Client: Which surface of this acyl-CoA thioesterase from Actinomycetes does the binder cover?

Consultant: Mainly an exposed strand edge and the neighbouring sheet, with nearby loops and helices. The structures and outcomes here are computational, coming from predictions and not from assays.

Client: The target's sequence is: MPHSTHIIIRSDDIDSNGHVRGSQYLSYAVHARWSALAEAGLSVKKLAAAGFGPVELDVSIKYRRELMLGDEIDVETRFEYPSPKIVKVVQSTIRRSDGTVAAEVTSLTGLMNLTERKLVDNAAAVWRRFLREPSIVDLPLTEQR

The starting 79-residue minibinder is: DREVRGYAEVFPGMSPADAELNREPARRFQEYARLAEEARAEGLSDEEVDRRLEPQSQRLDRDFGLTPADLRLALRLRQ

How do they meet?

Consultant: Binder R2, V4 and G6 pair through their backbones with target Y63, I61 and V59. The binder's first and third helices lie around target L57 and D58, and binder F64 pairs with target L119. Each step makes replacements in the reference, the best binder so far, and is compared with it.

Client: Binder F11, in a loop, rests against target W34 and P54. How does F11P alter predicted recognition?

Consultant: It is essentially unchanged, so the reference stays. Proline reaches the same target residues, suggesting that a smaller nonpolar ring can serve here.

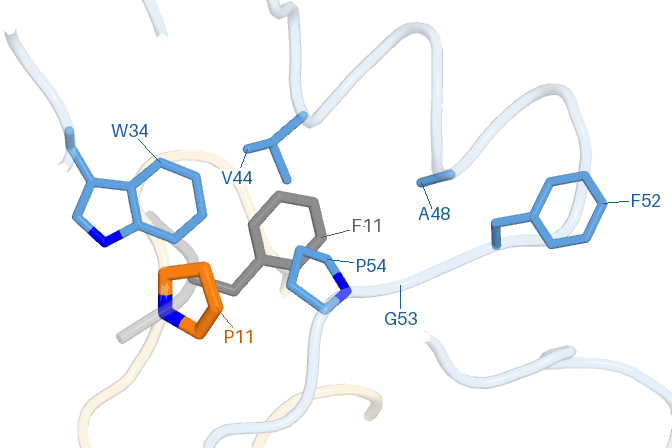
F11P near target W34 and P54, with the old side chain gray, the new one orange and target residues blue. Here and below, any dashes link polar atoms that lie close in one sampled model; the text follows the consensus of the predictions, so the two can differ.

Client: Binder R2 lies against target Y63 and pairs with its backbone. Is the R2Y variant predicted to be a stronger binder?

Consultant: No, it should bind about as well, and is not kept. Tyrosine finds no steady contact, and binder V4 loses its pairing with target I61. The contacts don't explain why this costs so little.

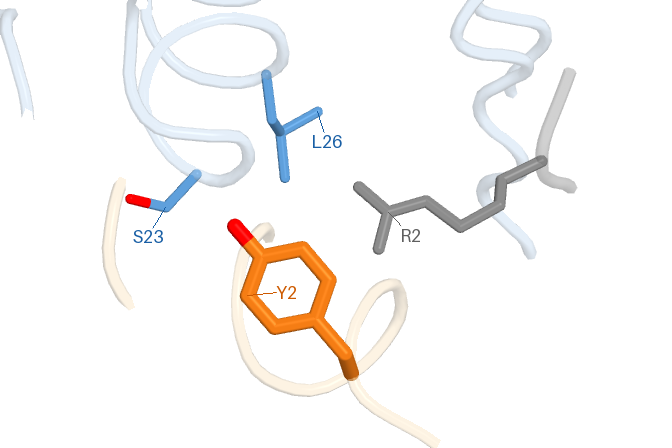
R2Y near target S23 and L26, with the old binder overlaid on the new pose.

Client: Binder A74, in the third helix, only grazes target L108. Does A74L leave the target bound more firmly than the reference does?

Consultant: Yes, more firmly in the prediction, and it becomes the reference. Leucine reaches target L57, I86 and L108, probably filling a hydrophobic hollow that alanine leaves open.

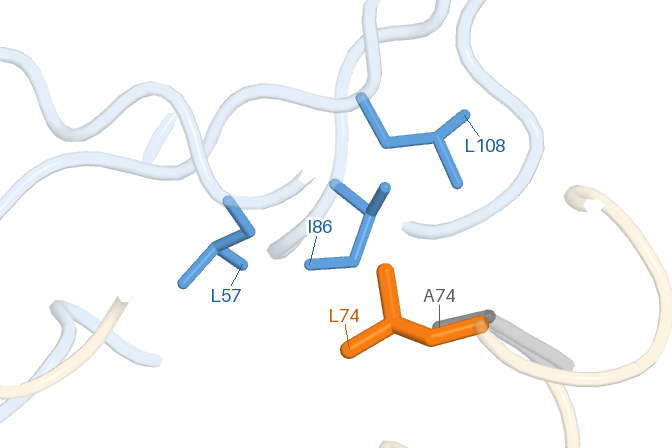
A74L among target L57, I86 and L108.

Client: Binder E3 hydrogen-bonds to target S60 and touches K62, G13 skims target V44, and N22 bonds to the target's P54 backbone while touching V55 and M112. Does E3W+G13Y+N22A help or hurt?

Consultant: Neither, by prediction, so the reference stands. Binder Y13 settles against target V44 and K45, while W3 and A22 retain only glancing contact. Gains and losses may cancel.

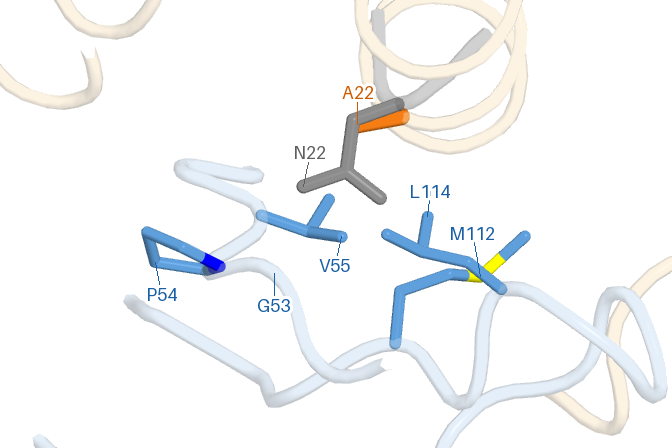
N22A beside target P54, V55 and M112.

Client: How does E3Q alone, at that contact with target S60 and K62, alter recognition?

Consultant: Predicted recognition is about the same, and it is set aside. Glutamine preserves both contacts, so the negative charge seems dispensable. Binder R5 also loses its salt bridge to target D58 without evident cost.

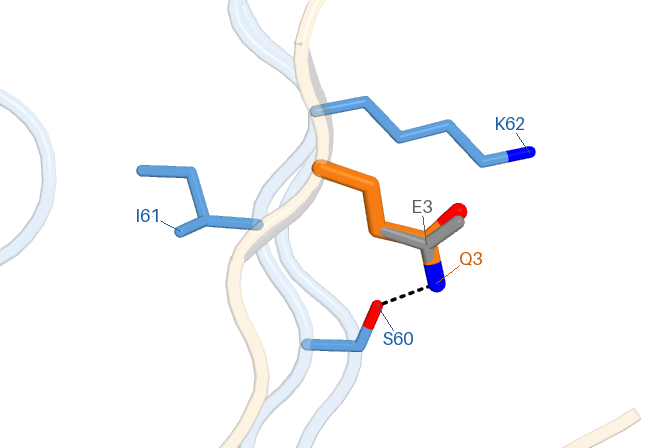
E3Q beside target S60 and K62.

Client: Binder A8 brushes target L26, E56 and V59, and P25, in the first helix, leans on target M112. Is A8G+P25A a stronger binder?

Consultant: Yes, it is predicted to be stronger, and both replacements enter the reference. Binder G8 forms a backbone hydrogen bond with target E56, extending the pairing, perhaps because glycine can adopt the necessary shape. Binder A25 makes little contact, but losing proline may ease the helix, and neighbouring A26 now meets target L57. Their shares cannot be separated.

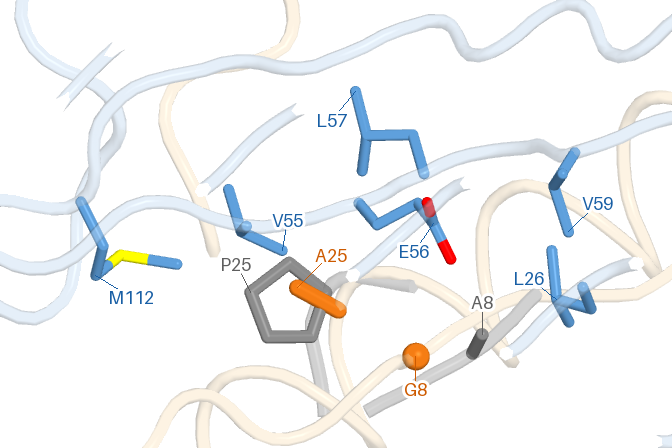
A8G+P25A near target E56, L57 and M112.

Client: Binder V10 now has no steady contact, N22 bonds to target P54 and touches V55, and L66 rests on target L119. Does V10P+N22L+L66I hold the target more firmly?

Consultant: Yes, the modelled hold is firmer, making this the reference. Binder L22 trades the hydrogen bond for a spread across target G53, P54, V55, M112 and L114. Binder P10 stays clear, and I66 still meets target L119. Covering that largely nonpolar patch is a plausible reason, though no replacement is tested alone.

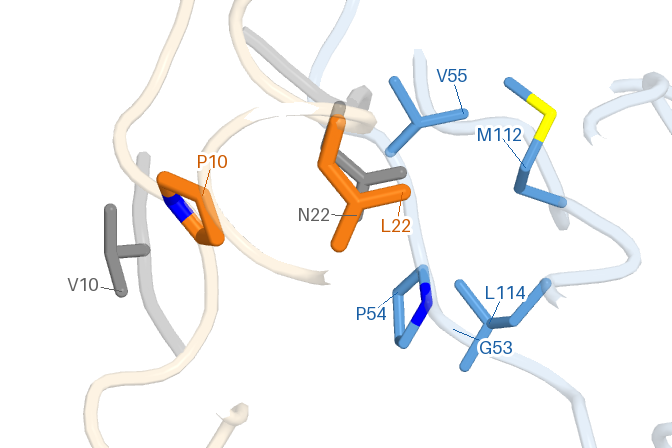
N22L and V10P, with target G53, P54, V55, M112 and L114.

Client: Binder G8 pairs with target E56, which binder E9 only brushes. Does G8V+E9H help or hurt?

Consultant: It hurts predicted binding and is dropped. Binder V8 loses the backbone bond, and H9 merely skims target V30 and W34. Branched valine may not fit the shape glycine adopts.

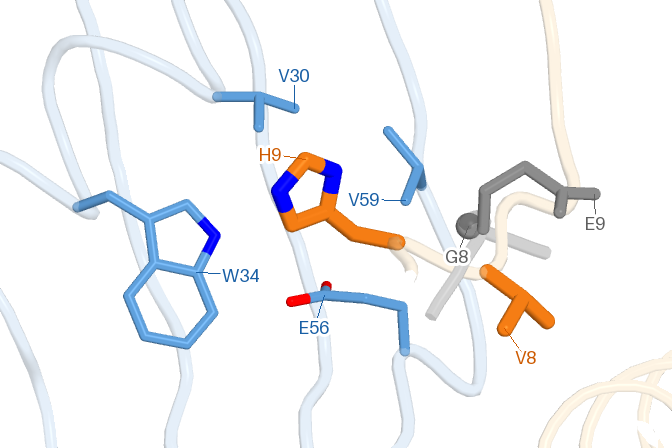
G8V+E9H near target V30, W34 and E56.

Client: Binder G6 pairs with target V59, E24 grazes target R117, and R78 forms a salt bridge with target D58. How does G6S+E24D+R78K alter recognition?

Consultant: Predicted recognition worsens, so the reference stays. Binder K78 preserves the bridge and D24 gives up only a marginal contact, but S6 loses its backbone pairing. That makes serine the likeliest culprit.

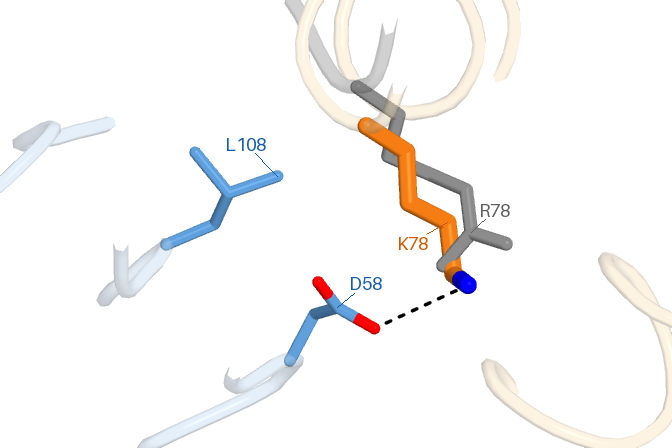
R78K beside target D58 and L108.

Client: Binder Y7 lightly touches target E56 through V59, L21 lies against target L114 and R117, and L77 against target P82 and L108. Is Y7W+L21K+L77E a stronger binder?

Consultant: No, it is predicted to be weaker and is discarded. Binder W7 remains peripheral, K21 bonds to the target's L114 backbone, and E77 gains a salt bridge with target K88 but approaches the like-charged target E80. Repulsion, and the cost of putting charges against nonpolar surface, may outweigh the new bonds.

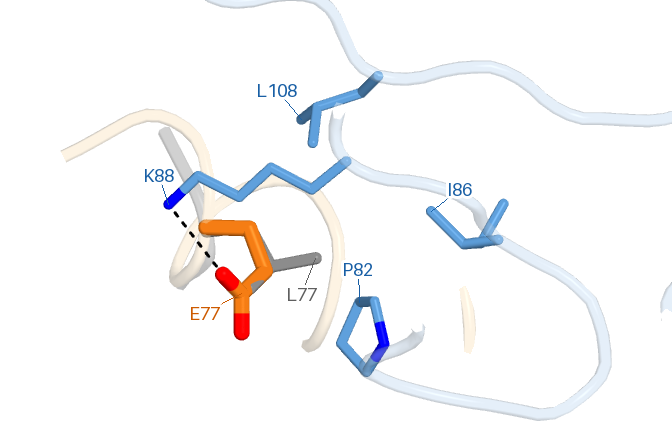
L77E among target P82, K88 and L108.

Client: Binder D1 makes a salt bridge with target R64. Does D1S leave the target bound more firmly?

Consultant: No, about as firmly in the model, and it is not retained. Serine has no steady partner, suggesting that this bridge at the chain's tip is worth little.

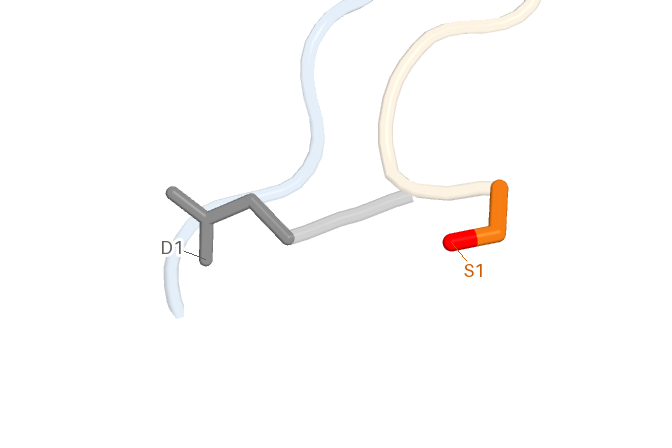
D1S with the old binder overlaid on the new pose and no target residue close enough to draw.

Client: Binder G8 pairs with target E56, D63 skims target R117 and K118, and R78 bridges to target D58. Does G8H+D63T+R78E help or hurt?

Consultant: It hurts predicted binding greatly and is rejected. Binder H8 touches target V55 and still bonds to the E56 backbone, though the backbone-to-backbone pairing is gone. Binder T63 stays marginal, while E78 sets a negative charge beside target D58. Turning attraction into repulsion probably matters, possibly compounded by the loss of glycine.

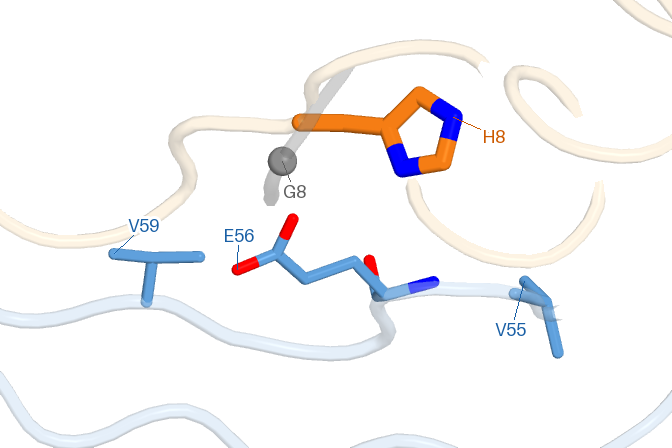
G8H beside target V55, E56 and V59.

Client: Binder R62, in the second helix, has a backbone hydrogen bond to target K118. How does R62A alter recognition?

Consultant: Computed recognition is much the same, so the reference stands. Alanine keeps the bond, which evidently needs no long side chain.

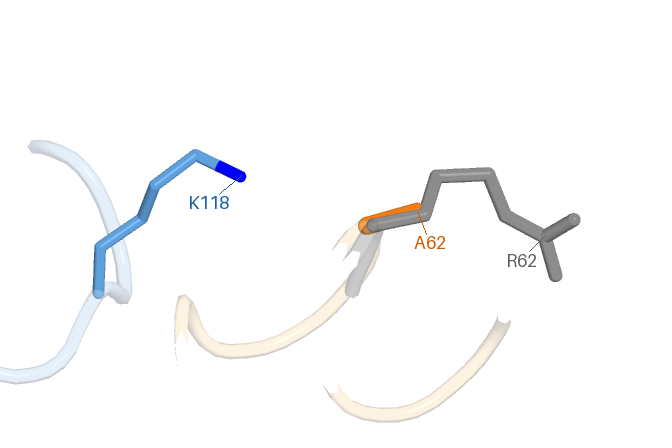
R62A beside target K118.

Client: Binder R5 lies against target S60 and bridges to D58. Is R5P+R62Y, which also changes that contact with target K118, a stronger binder?

Consultant: No, it is expected to be weaker and is dropped. Binder Y62 keeps the backbone bond, but P5 now touches target W34, and binder R2 and E3 lose their bonds to target Y63 and S60. The strand appears displaced, plausibly because proline suits strands poorly and the arginine's contacts are gone.

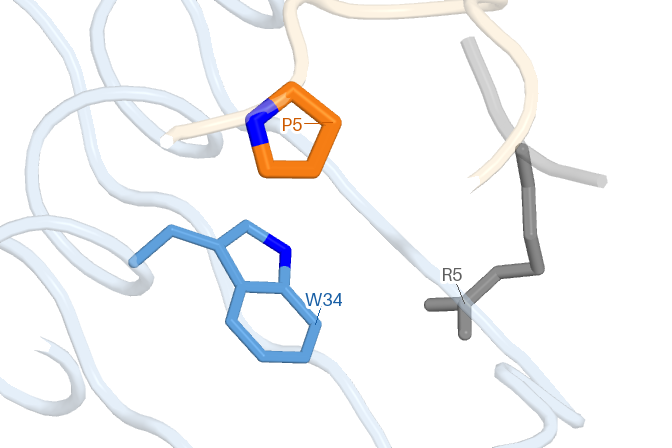
R5P near target W34, with the old binder overlaid on the new pose.

Client: Binder L21 touches target L114 and R117, L22 covers the patch around target V55, and L74 meets target L57, I86 and L108. Does L21A+L22N+L74A hold the target more firmly?

Consultant: No, less firmly by prediction, and the leucines stay. Binder A21 loses target L114, N22 regains its bond to target P54 but covers less, and A74 only grazes target L108. Lost hydrophobic contact is the likely cause, consistent with the earlier gain from A74L alone.

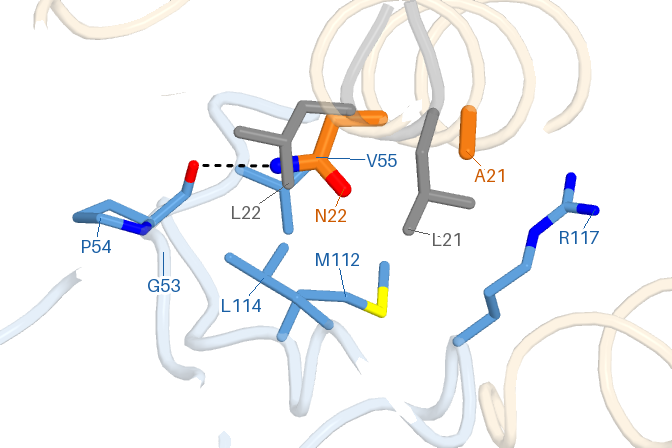
L22N and L21A near target P54, V55, M112, L114 and R117.

Client: Binder G6 and G8 pair with target V59 and E56. Does G6S+G8D help or hurt?

Consultant: It hurts in the prediction and is not kept. Neither new residue holds a steady contact, and binder E3 and R5 lose their bonds to target S60 and D58. Side chains here may keep the backbones apart, and aspartate could also be repelled by the acidic target edge.

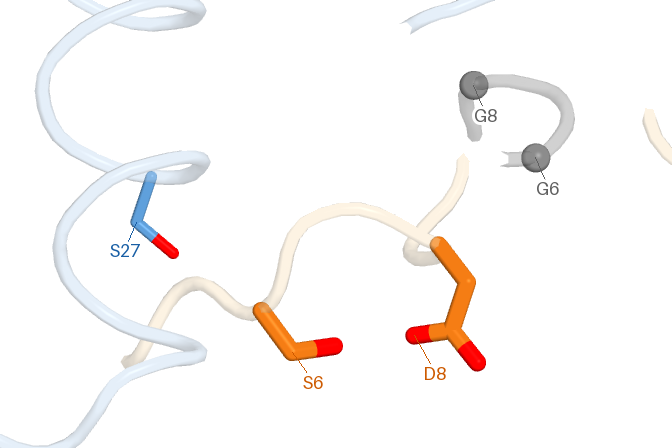
G6S+G8D near target S27, with the old binder overlaid on the new pose.

Client: Binder R5 contacts target D58 and S60, while L74 sits among target L57, I86 and L108. How does R5A+L74I alter recognition?

Consultant: Predicted recognition worsens sharply, so the reference stays. Binder A5 has no steady contact, neighbouring R2 and E3 lose their hydrogen bonds, and I74 reaches only target I86. Isoleucine branches closer to the backbone than leucine and may fill the hollow poorly. Loosening both regions together could explain the size of the drop.

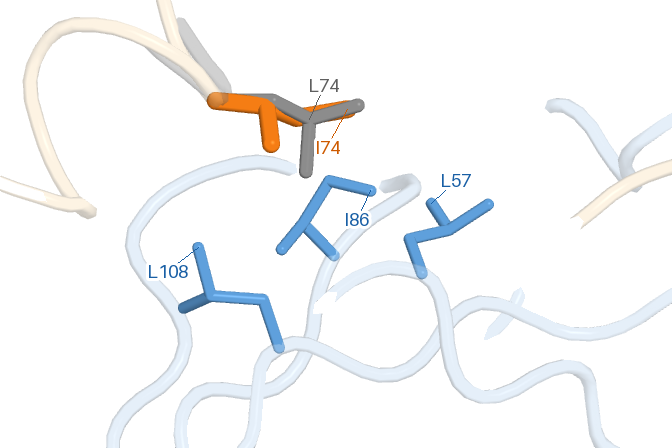
L74I among target L57, I86 and L108.

Client: Which design comes out best overall?

Consultant: The one carrying A8G+V10P+N22L+P25A+L66I+A74L. It is predicted to bind far better than the start, with a confidently modelled interface.

Its sequence is: DREVRGYGEPFPGMSPADAELLREAARRFQEYARLAEEARAEGLSDEEVDRRLEPQSQRLDRDFGITPADLRLLLRLRQ

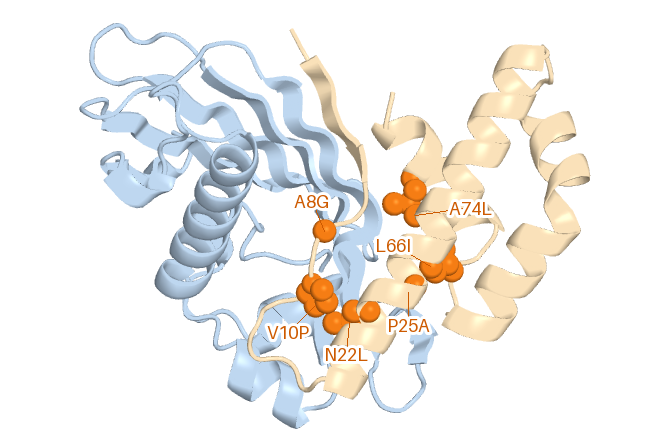
The final complex, with the target pale blue, the binder pale orange and side chains that differ from the start as orange spheres.

Client: What does this target want from a binder?

Consultant: The predictions favor backbone pairing along target E56 to Y63, with glycine at binder positions 6 and 8, flanked by hydrophobic contacts. Leucine at binder 74, against target L57, I86 and L108, has the clearest support because it improves predicted binding alone. Leucines at binder 21, 22 and 77 also appear to suit the nonpolar surfaces around target L114, V55 and P82, though that evidence comes from combined replacements.

Around target D58, the predictions favor a positive side chain at binder 78 and arginine at 5, whose value may extend beyond its salt bridge. Binder positions 1, 2, 3, 11 and 62 tolerate the single replacements tried. They disfavor combinations that add side chains at binder 6 or 8, put proline or alanine at 5, shrink or reshape the leucine at 74, place charges at 21 and 77, or set an acid at 78 facing target D58.